The target is a putative gamma-glutamylcyclotransferase from Desulfobulbaceae.

Target sequence: MDLFTYGTLMSPDIMARVAGCRLASVPARLAGYRRTLVLDEVYPGIVEDEGCVVDGILYLGAPEEAISRLDAFEGEMYDRREVGVTMEGGETRTVMTYVFRPEYRSRLTDIPWDYQRFLASGKERFETGYSGFDKVV

Starting minibinder: GELTAHDRAKLAERFELQLMKRMLAFEVAGRPPTPEELARILREIAAQIEREAQAVLEGRMTLP

Predicted structure:
Amino acid sequence: MDLFTYGTLMSPDIMARVAGCRLASVPARLAGYRRTLVLDEVYPGIVEDEGCVVDGILYLGAPEEAISRLDAFEGEMYDRREVGVTMEGGETRTVMTYVFRPEYRSRLTDIPWDYQRFLASGKERFETGYSGFDKVV
Amino acid sequence: GELTAHDRAKLAERFELQLMKRMLAFEVAGRPPTPEELARILREIAAQIEREAQAVLEGRMTLP
Repeated sequence: MDLFTYGTLMSPDIMARVAGCRLASVPARLAGYRRTLVLDEVYPGIVEDEGCVVDGILYLGAPEEAISRLDAFEGEMYDRREVGVTMEGGETRTVMTYVFRPEYRSRLTDIPWDYQRFLASGKERFETGYSGFDKVV
Repeated sequence: GELTAHDRAKLAERFELQLMKRMLAFEVAGRPPTPEELARILREIAAQIEREAQAVLEGRMTLP
């Protein structure tokens, strides 16, 4: 199963920790969706919004065991659904992604979520050699 | 009804992955959760897992 990611799972290290395996990946874009920060969280959600585009990472060939773990990781605020994404060179592909469920819409903010800002916040705090990932226990 | 050994194992895995997701925020922030924050997180995850377990018992959900 091919999976388009647009949030914290764009990090190959986070994806490998969650999925339990390393997956090949390529850059991709998802048109017609808007990505915003989830209230009081570090991760985003997407909802349909014509005219918007989300840049992300398409992971290729996720096995069923990885999908089961990813479904559990994403949790009840998200549904996995089919979407069309565009890769470099203009090729399009129907793939899966996690879309924010309408019943949880009040949990989405209007604050755009940015992957580089996400990475920079952790890096900025631990510039003196301290890794944010060593506190996951 | 009763949850099978497989169902219990899958629910434990789901708890672990949800906890990993919640701990990511503290990893990024570079600090551990306070005891109050951790207690709240654990209660929230436990409530979700309880709902899933009930759905499994009632045949509304499967854990492949």

All structures and binding effects here are model predictions, and experiments might show something different.

The first design makes the change K21V in helix 1 of the starting binder, which is the reference until something outperforms it. The predicted effect is strongly negative. K21 lies against target Y43 and F73, hydrogen-bonds to the backbone of target E74 and forms a salt bridge with its side chain. With valine, the binder cannot be placed reliably. A short, branched side chain probably lacks both the reach and the amino group that this site uses.

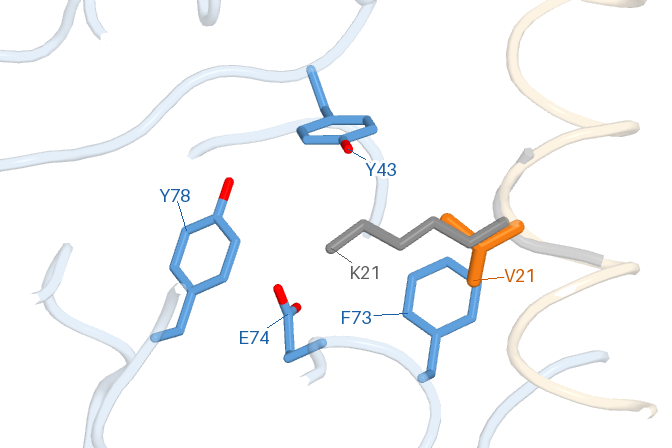
K21V laid onto the reference pose near target Y43, F73 and E74, with the old side chain gray, the new one orange and target residues blue. The close-ups each come from a single predicted structure, whose polar contacts are dashed; a bond that most other predictions lack is treated as absent in the text.

A29M, at the end of helix 1, has an essentially neutral predicted effect. The backbone of A29 hydrogen-bonds to target R125, whereas M29 rests against target V42 instead. The new hydrophobic contact may simply offset the lost polar one, and the reference keeps A29.

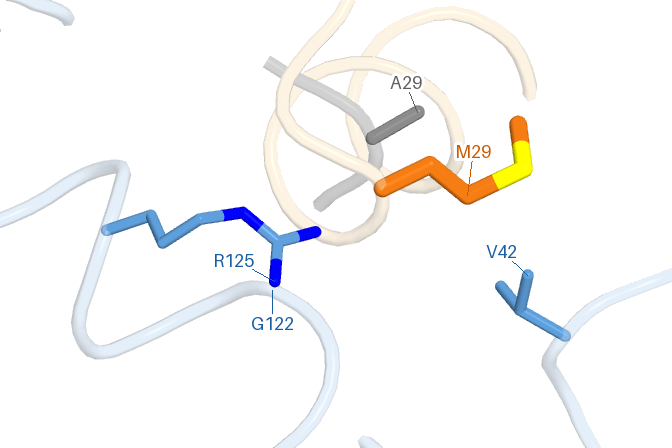
A29M with target V42, G122 and R125.

For A39E, in helix 2, the predicted effect is positive. Neither alanine nor glutamate makes a steady contact with the target here. Elsewhere, the backbone of binder V28 gains a hydrogen bond to target R125, and binder A25 loses its contact with target V42. These small rearrangements do not clearly explain the gain. This design becomes the reference.

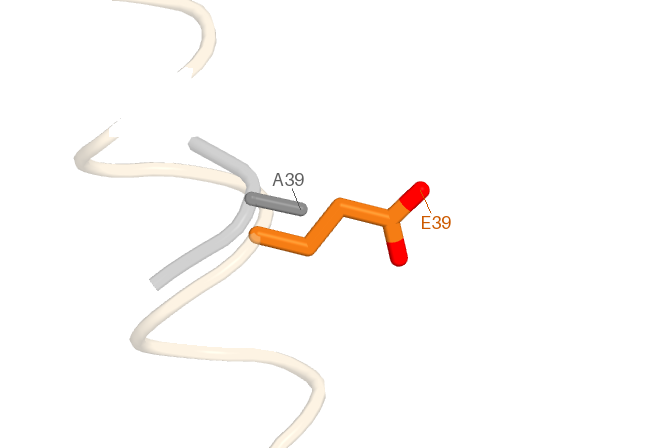
A39E, with no target residue near enough to draw.

K21R has a large negative predicted effect. In the reference, lysine still lies along target Y43 and F73 and bonds to target E74, but the arginine design finds no dependable binding position. Positive charge alone is evidently insufficient. The broad guanidinium group may not fit where lysine's compact tip does, and K21 stays.

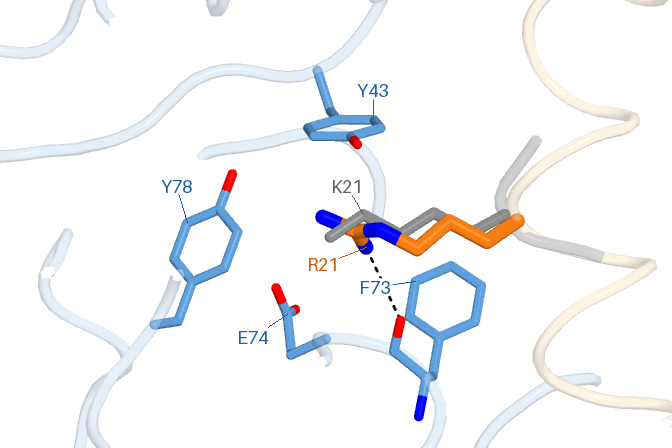
K21R with target Y43, F73, E74 and Y78.

R14L, L17K and L24M come together, and their predicted effect is strongly negative. In the reference, R14 touches target A72, L17 sits among target V18, R69, A72 and F73, and L24 meets target T8. The new design has no trustworthy placement and is dropped. L17K is a plausible cause, since it puts a charge into a largely hydrophobic patch beside an arginine, but the changes are not tested separately.

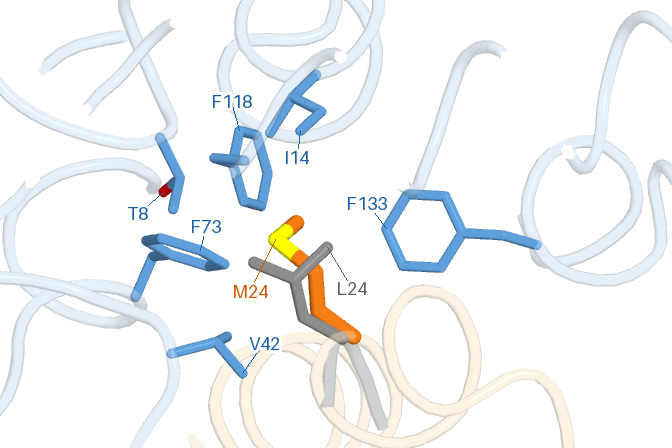
L24M laid onto the reference pose near target T8, I14, F73 and F118.

Combining K21E, E27D and R51F gives a large negative predicted effect. Before the changes, K21 pairs with target E74, E27 leans on target Y130, and R51 has no steady partner. Afterward, the modelled complex is too uncertain to assign contacts. Reversing the charge beside target E74 could be enough, given the other results at binder position 21, although E27D and R51F may contribute. The reference stands.

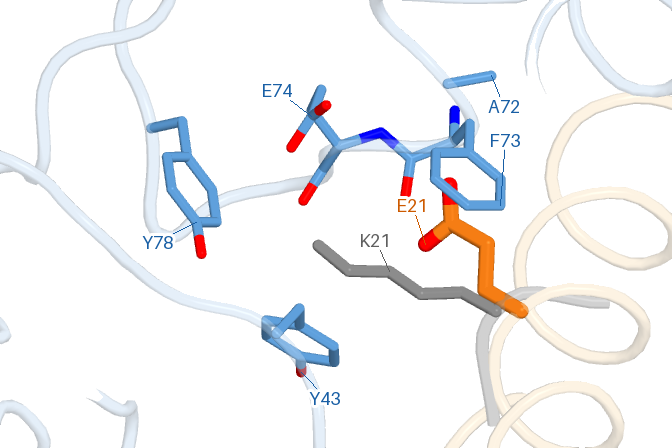
K21E overlaid on the reference pose, with target Y43, F73 and E74.

With V28E, the predicted effect is sharply negative. V28 nestles against target V42 and F118 while its backbone hydrogen-bonds to target R125. The glutamate design does not settle convincingly on the target, probably because a carboxylate is costly to strip of water and press against nonpolar side chains. Valine is retained.

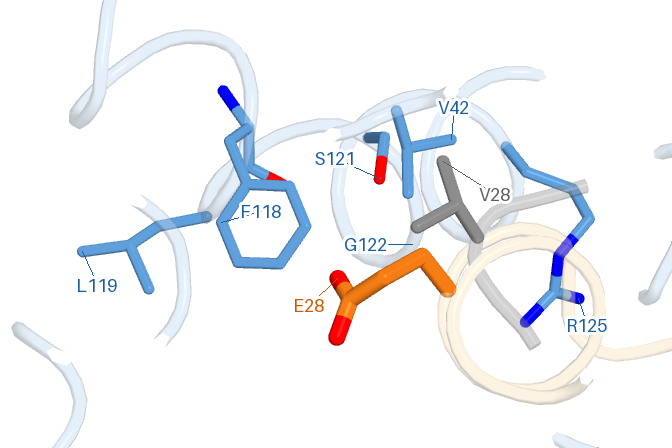
V28E with target V42, F118, S121 and R125.

Q48R, in helix 2, leaves the prediction about the same. Q48 has no steady contact in the reference, while R48 reaches target G75 and E76 and forms a salt bridge with the latter. A charge pair on this loop may gain little over the interactions each side chain would have with water. The change is not carried forward.

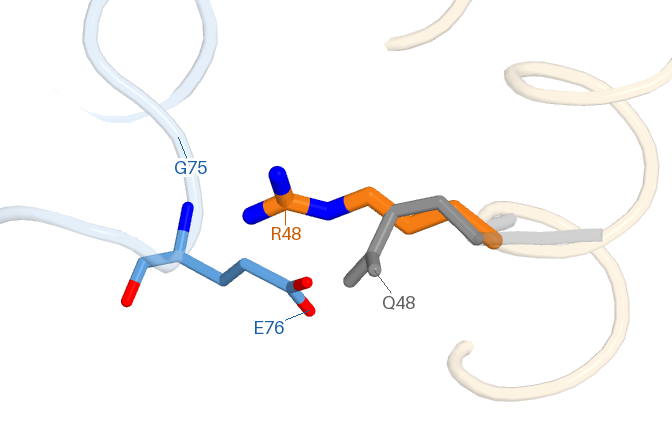
Q48R with target G75 and E76.

The predicted effect of R14K, E16T and L24A together is strongly negative. R14 had contacted target A72 and L24 target T8, while E16 had no lasting partner. No reliable arrangement emerges for the new complex. Cutting leucine back to alanine may leave a gap under helix 1, though the other changes could share the blame. None is kept.

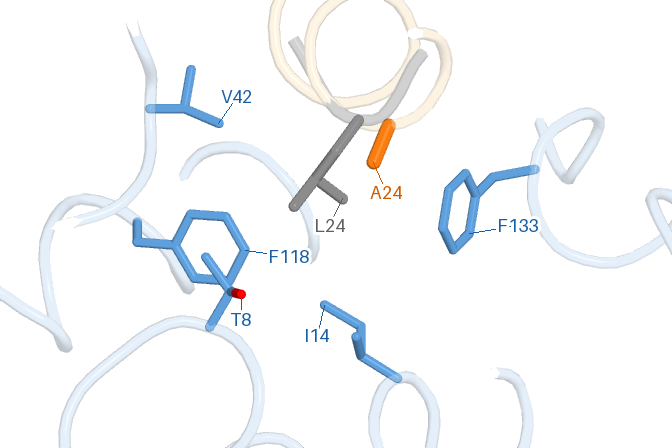
L24A laid onto the reference pose near target T8, I14, V42 and F118.

M20F, in helix 1, has a positive predicted effect. M20 touches target V18 and F73. F20 keeps those contacts and extends to target I14, R17 and Y130, so the broad, rigid ring seems to fill this mostly hydrophobic surface better than the slender methionine. That apparently outweighs the loss of the backbone hydrogen bond from binder V28 to target R125. The reference now carries both A39E and M20F.

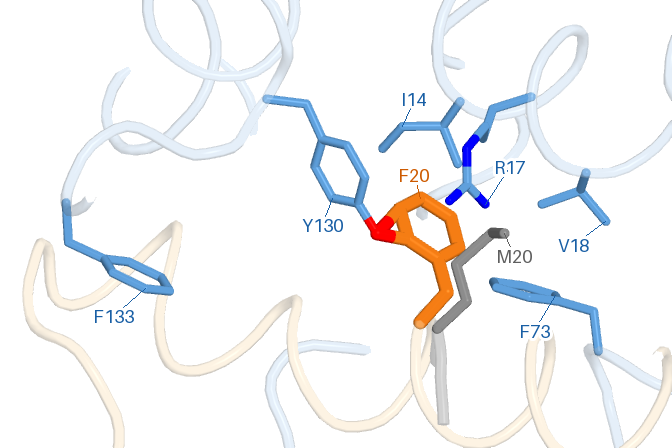
M20F among target I14, R17, V18, F73 and Y130.

For K21Y, the predicted effect is large and negative. In the current reference, K21 lies against target Y43 and F73 and hydrogen-bonds to the backbone of target E74. Tyrosine leaves the binder's position unresolved. Despite the aromatic neighbours, a ring probably cannot reproduce the fit of a slim, flexible chain ending in an amino group, so lysine remains.

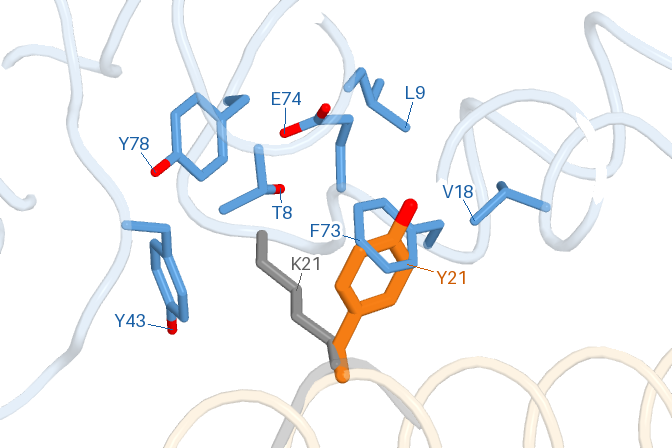
K21Y overlaid on the reference pose, with target Y43, F73, E74 and Y78.

A design with H6R, F20M and E44D has a negative predicted effect. Binder positions 6 and 44 make no steady target contact before or after. M20 holds on to target R17, V18 and F73 but gives up I14 and Y130. The binder also shifts, with its L17 trading target V18 for A72 and its E27 gaining a salt bridge to target R17. Since M20F helped on its own, undoing it is the likeliest cause, and the reference is unchanged.

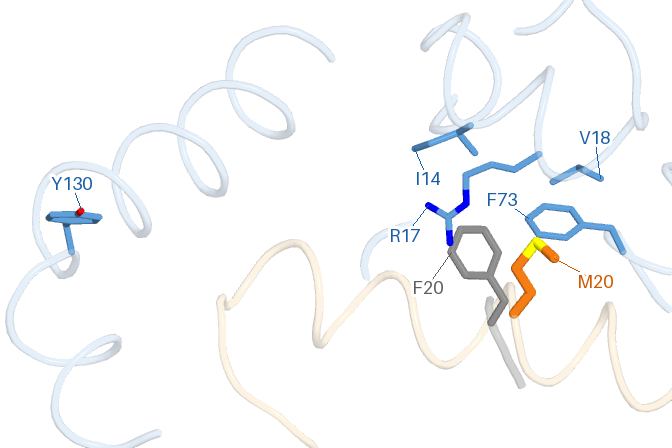
F20M with target I14, R17, V18, F73 and Y130.

When E13D, F20M and A25M are combined, the predicted effect is strongly negative. E13 forms a salt bridge with target R69, which the shorter D13 no longer makes. M20 retains only target F73, and M25 touches target V42 as alanine did. The binder moves, and its V28 loses target V42. Contacts weakening at several points along helix 1 may explain the size of the drop, which cannot be assigned to one change. The design is set aside.

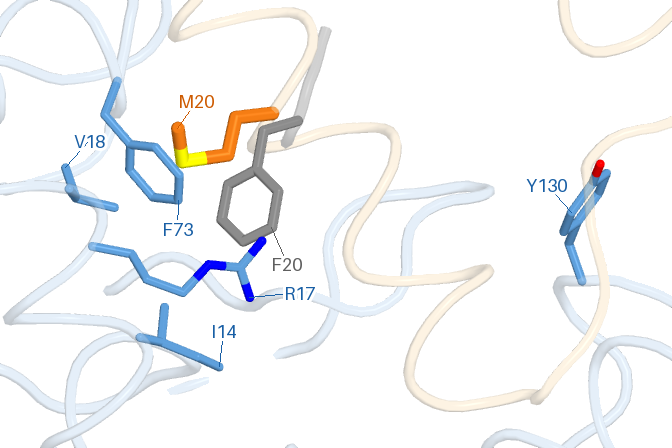
F20M beside target I14, R17, V18, F73 and Y130.

Q18Y, F20M and Q48E produce a negative predicted effect. Tyrosine only grazes target A72, as Q18 did, and E48 loses the faint contact that Q48 had with target E76. M20 again lacks the ring's contacts with target I14 and Y130, and the binder shifts. A new salt bridge from binder E27 to target R17 does not appear to compensate. Losing F20 is the simplest explanation, and the reference stays.

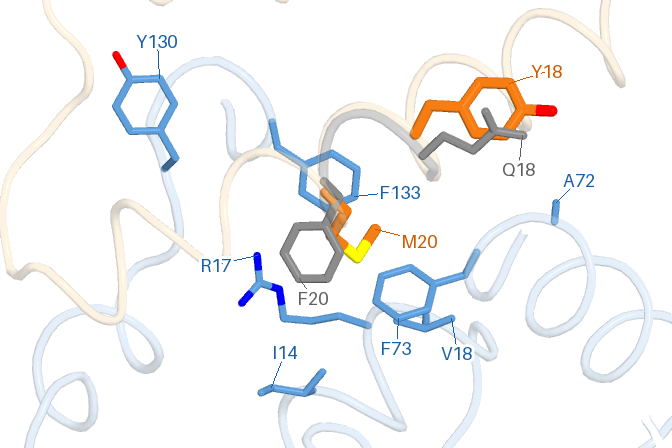
F20M and Q18Y with target I14, R17, V18, A72, F73 and Y130.

For V28Q, G30E and Q48H together, the predicted effect is negative. Q28 keeps valine's contact with target F118 but loses target V42, and E30, in the binder's loop, gives up glycine's slight brush with target R125. H48 hydrogen-bonds to target E76, and binder R22 gains a salt bridge with target E41. These polar gains may not repay poorer hydrophobic packing at position 28, a reading consistent with V28E. The changes are discarded.

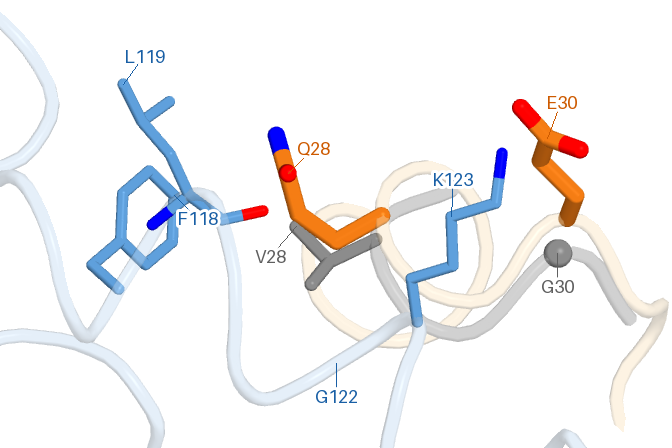
V28Q and G30E near target F118, L119 and G122, with the old binder laid onto the new pose.

L24M, Q48E and E52N jointly have a positive predicted effect. L24 touches target T8 and F126, whereas the more flexible M24 touches target T8 and F73. Where Q48 only grazed target E76, E48 lies against it and hydrogen-bonds to its backbone, although this brings like charges close. N52 skims the same target residue, while E52 had no steady contact. Binder K10 and the backbone of binder P64 gain hydrogen bonds to target S68, binder R22 pairs with target E41, and binder F20 loses target I14. No single change can take the credit, and both L24M and Q48E also appeared in losing combinations. All three are kept.

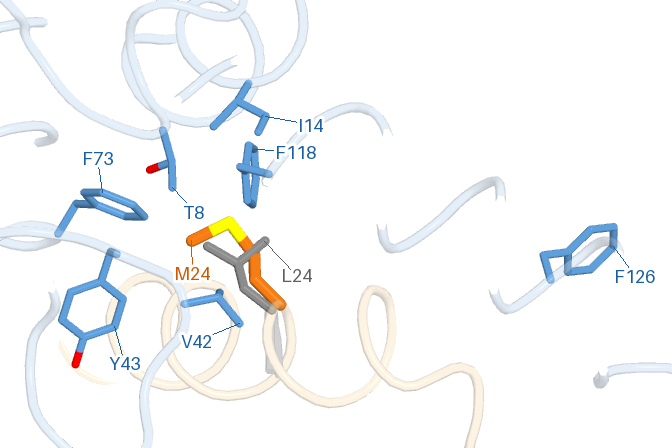
L24M with target T8, I14, F73, F118 and F126.

This design is the best overall. It carries M20F, L24M, A39E, Q48E and E52N, its interface is modelled with confidence, and the predicted effect relative to the start is strongly positive.

Final sequence: GELTAHDRAKLAERFELQLFKRMMAFEVAGRPPTPEELERILREIAAEIERNAQAVLEGRMTLP

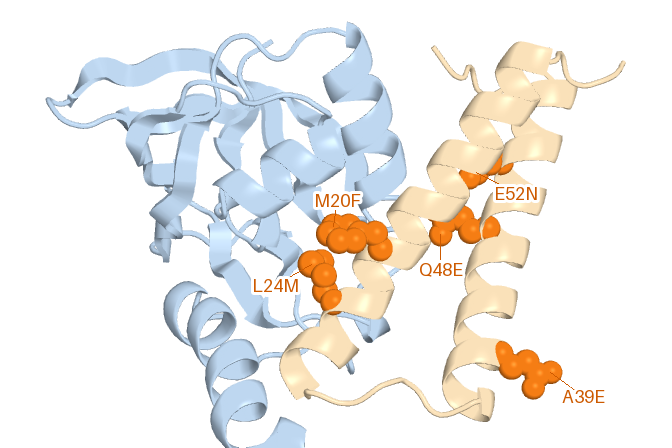
The final complex, with the target pale blue, the binder pale orange and side chains that differ from the start as orange spheres.

Against this target, the predictions favor a binder helix that presents a hydrophobic face around target F73, with lysine at binder position 21 lying along target Y43 and F73 and bonding to the backbone at E74. On that face they favor leucine at 17, phenylalanine at 20 for the surface around target V18, methionine or leucine at 24 against target T8, and valine at 28 against target V42 and F118. At the edges, the best design pairs binder K10, E13, R22 and R51 with target E65, R69, E41 and E76, respectively, though an added salt bridge does not reliably improve predicted binding.

The predictions argue most clearly against replacing binder K21, even with arginine, putting glutamate at 28, or giving up the ring at 20. With less certainty, because these changes came in combinations, they also disfavor lysine at 17, glutamine at 28, and shorter side chains at 13 and 24.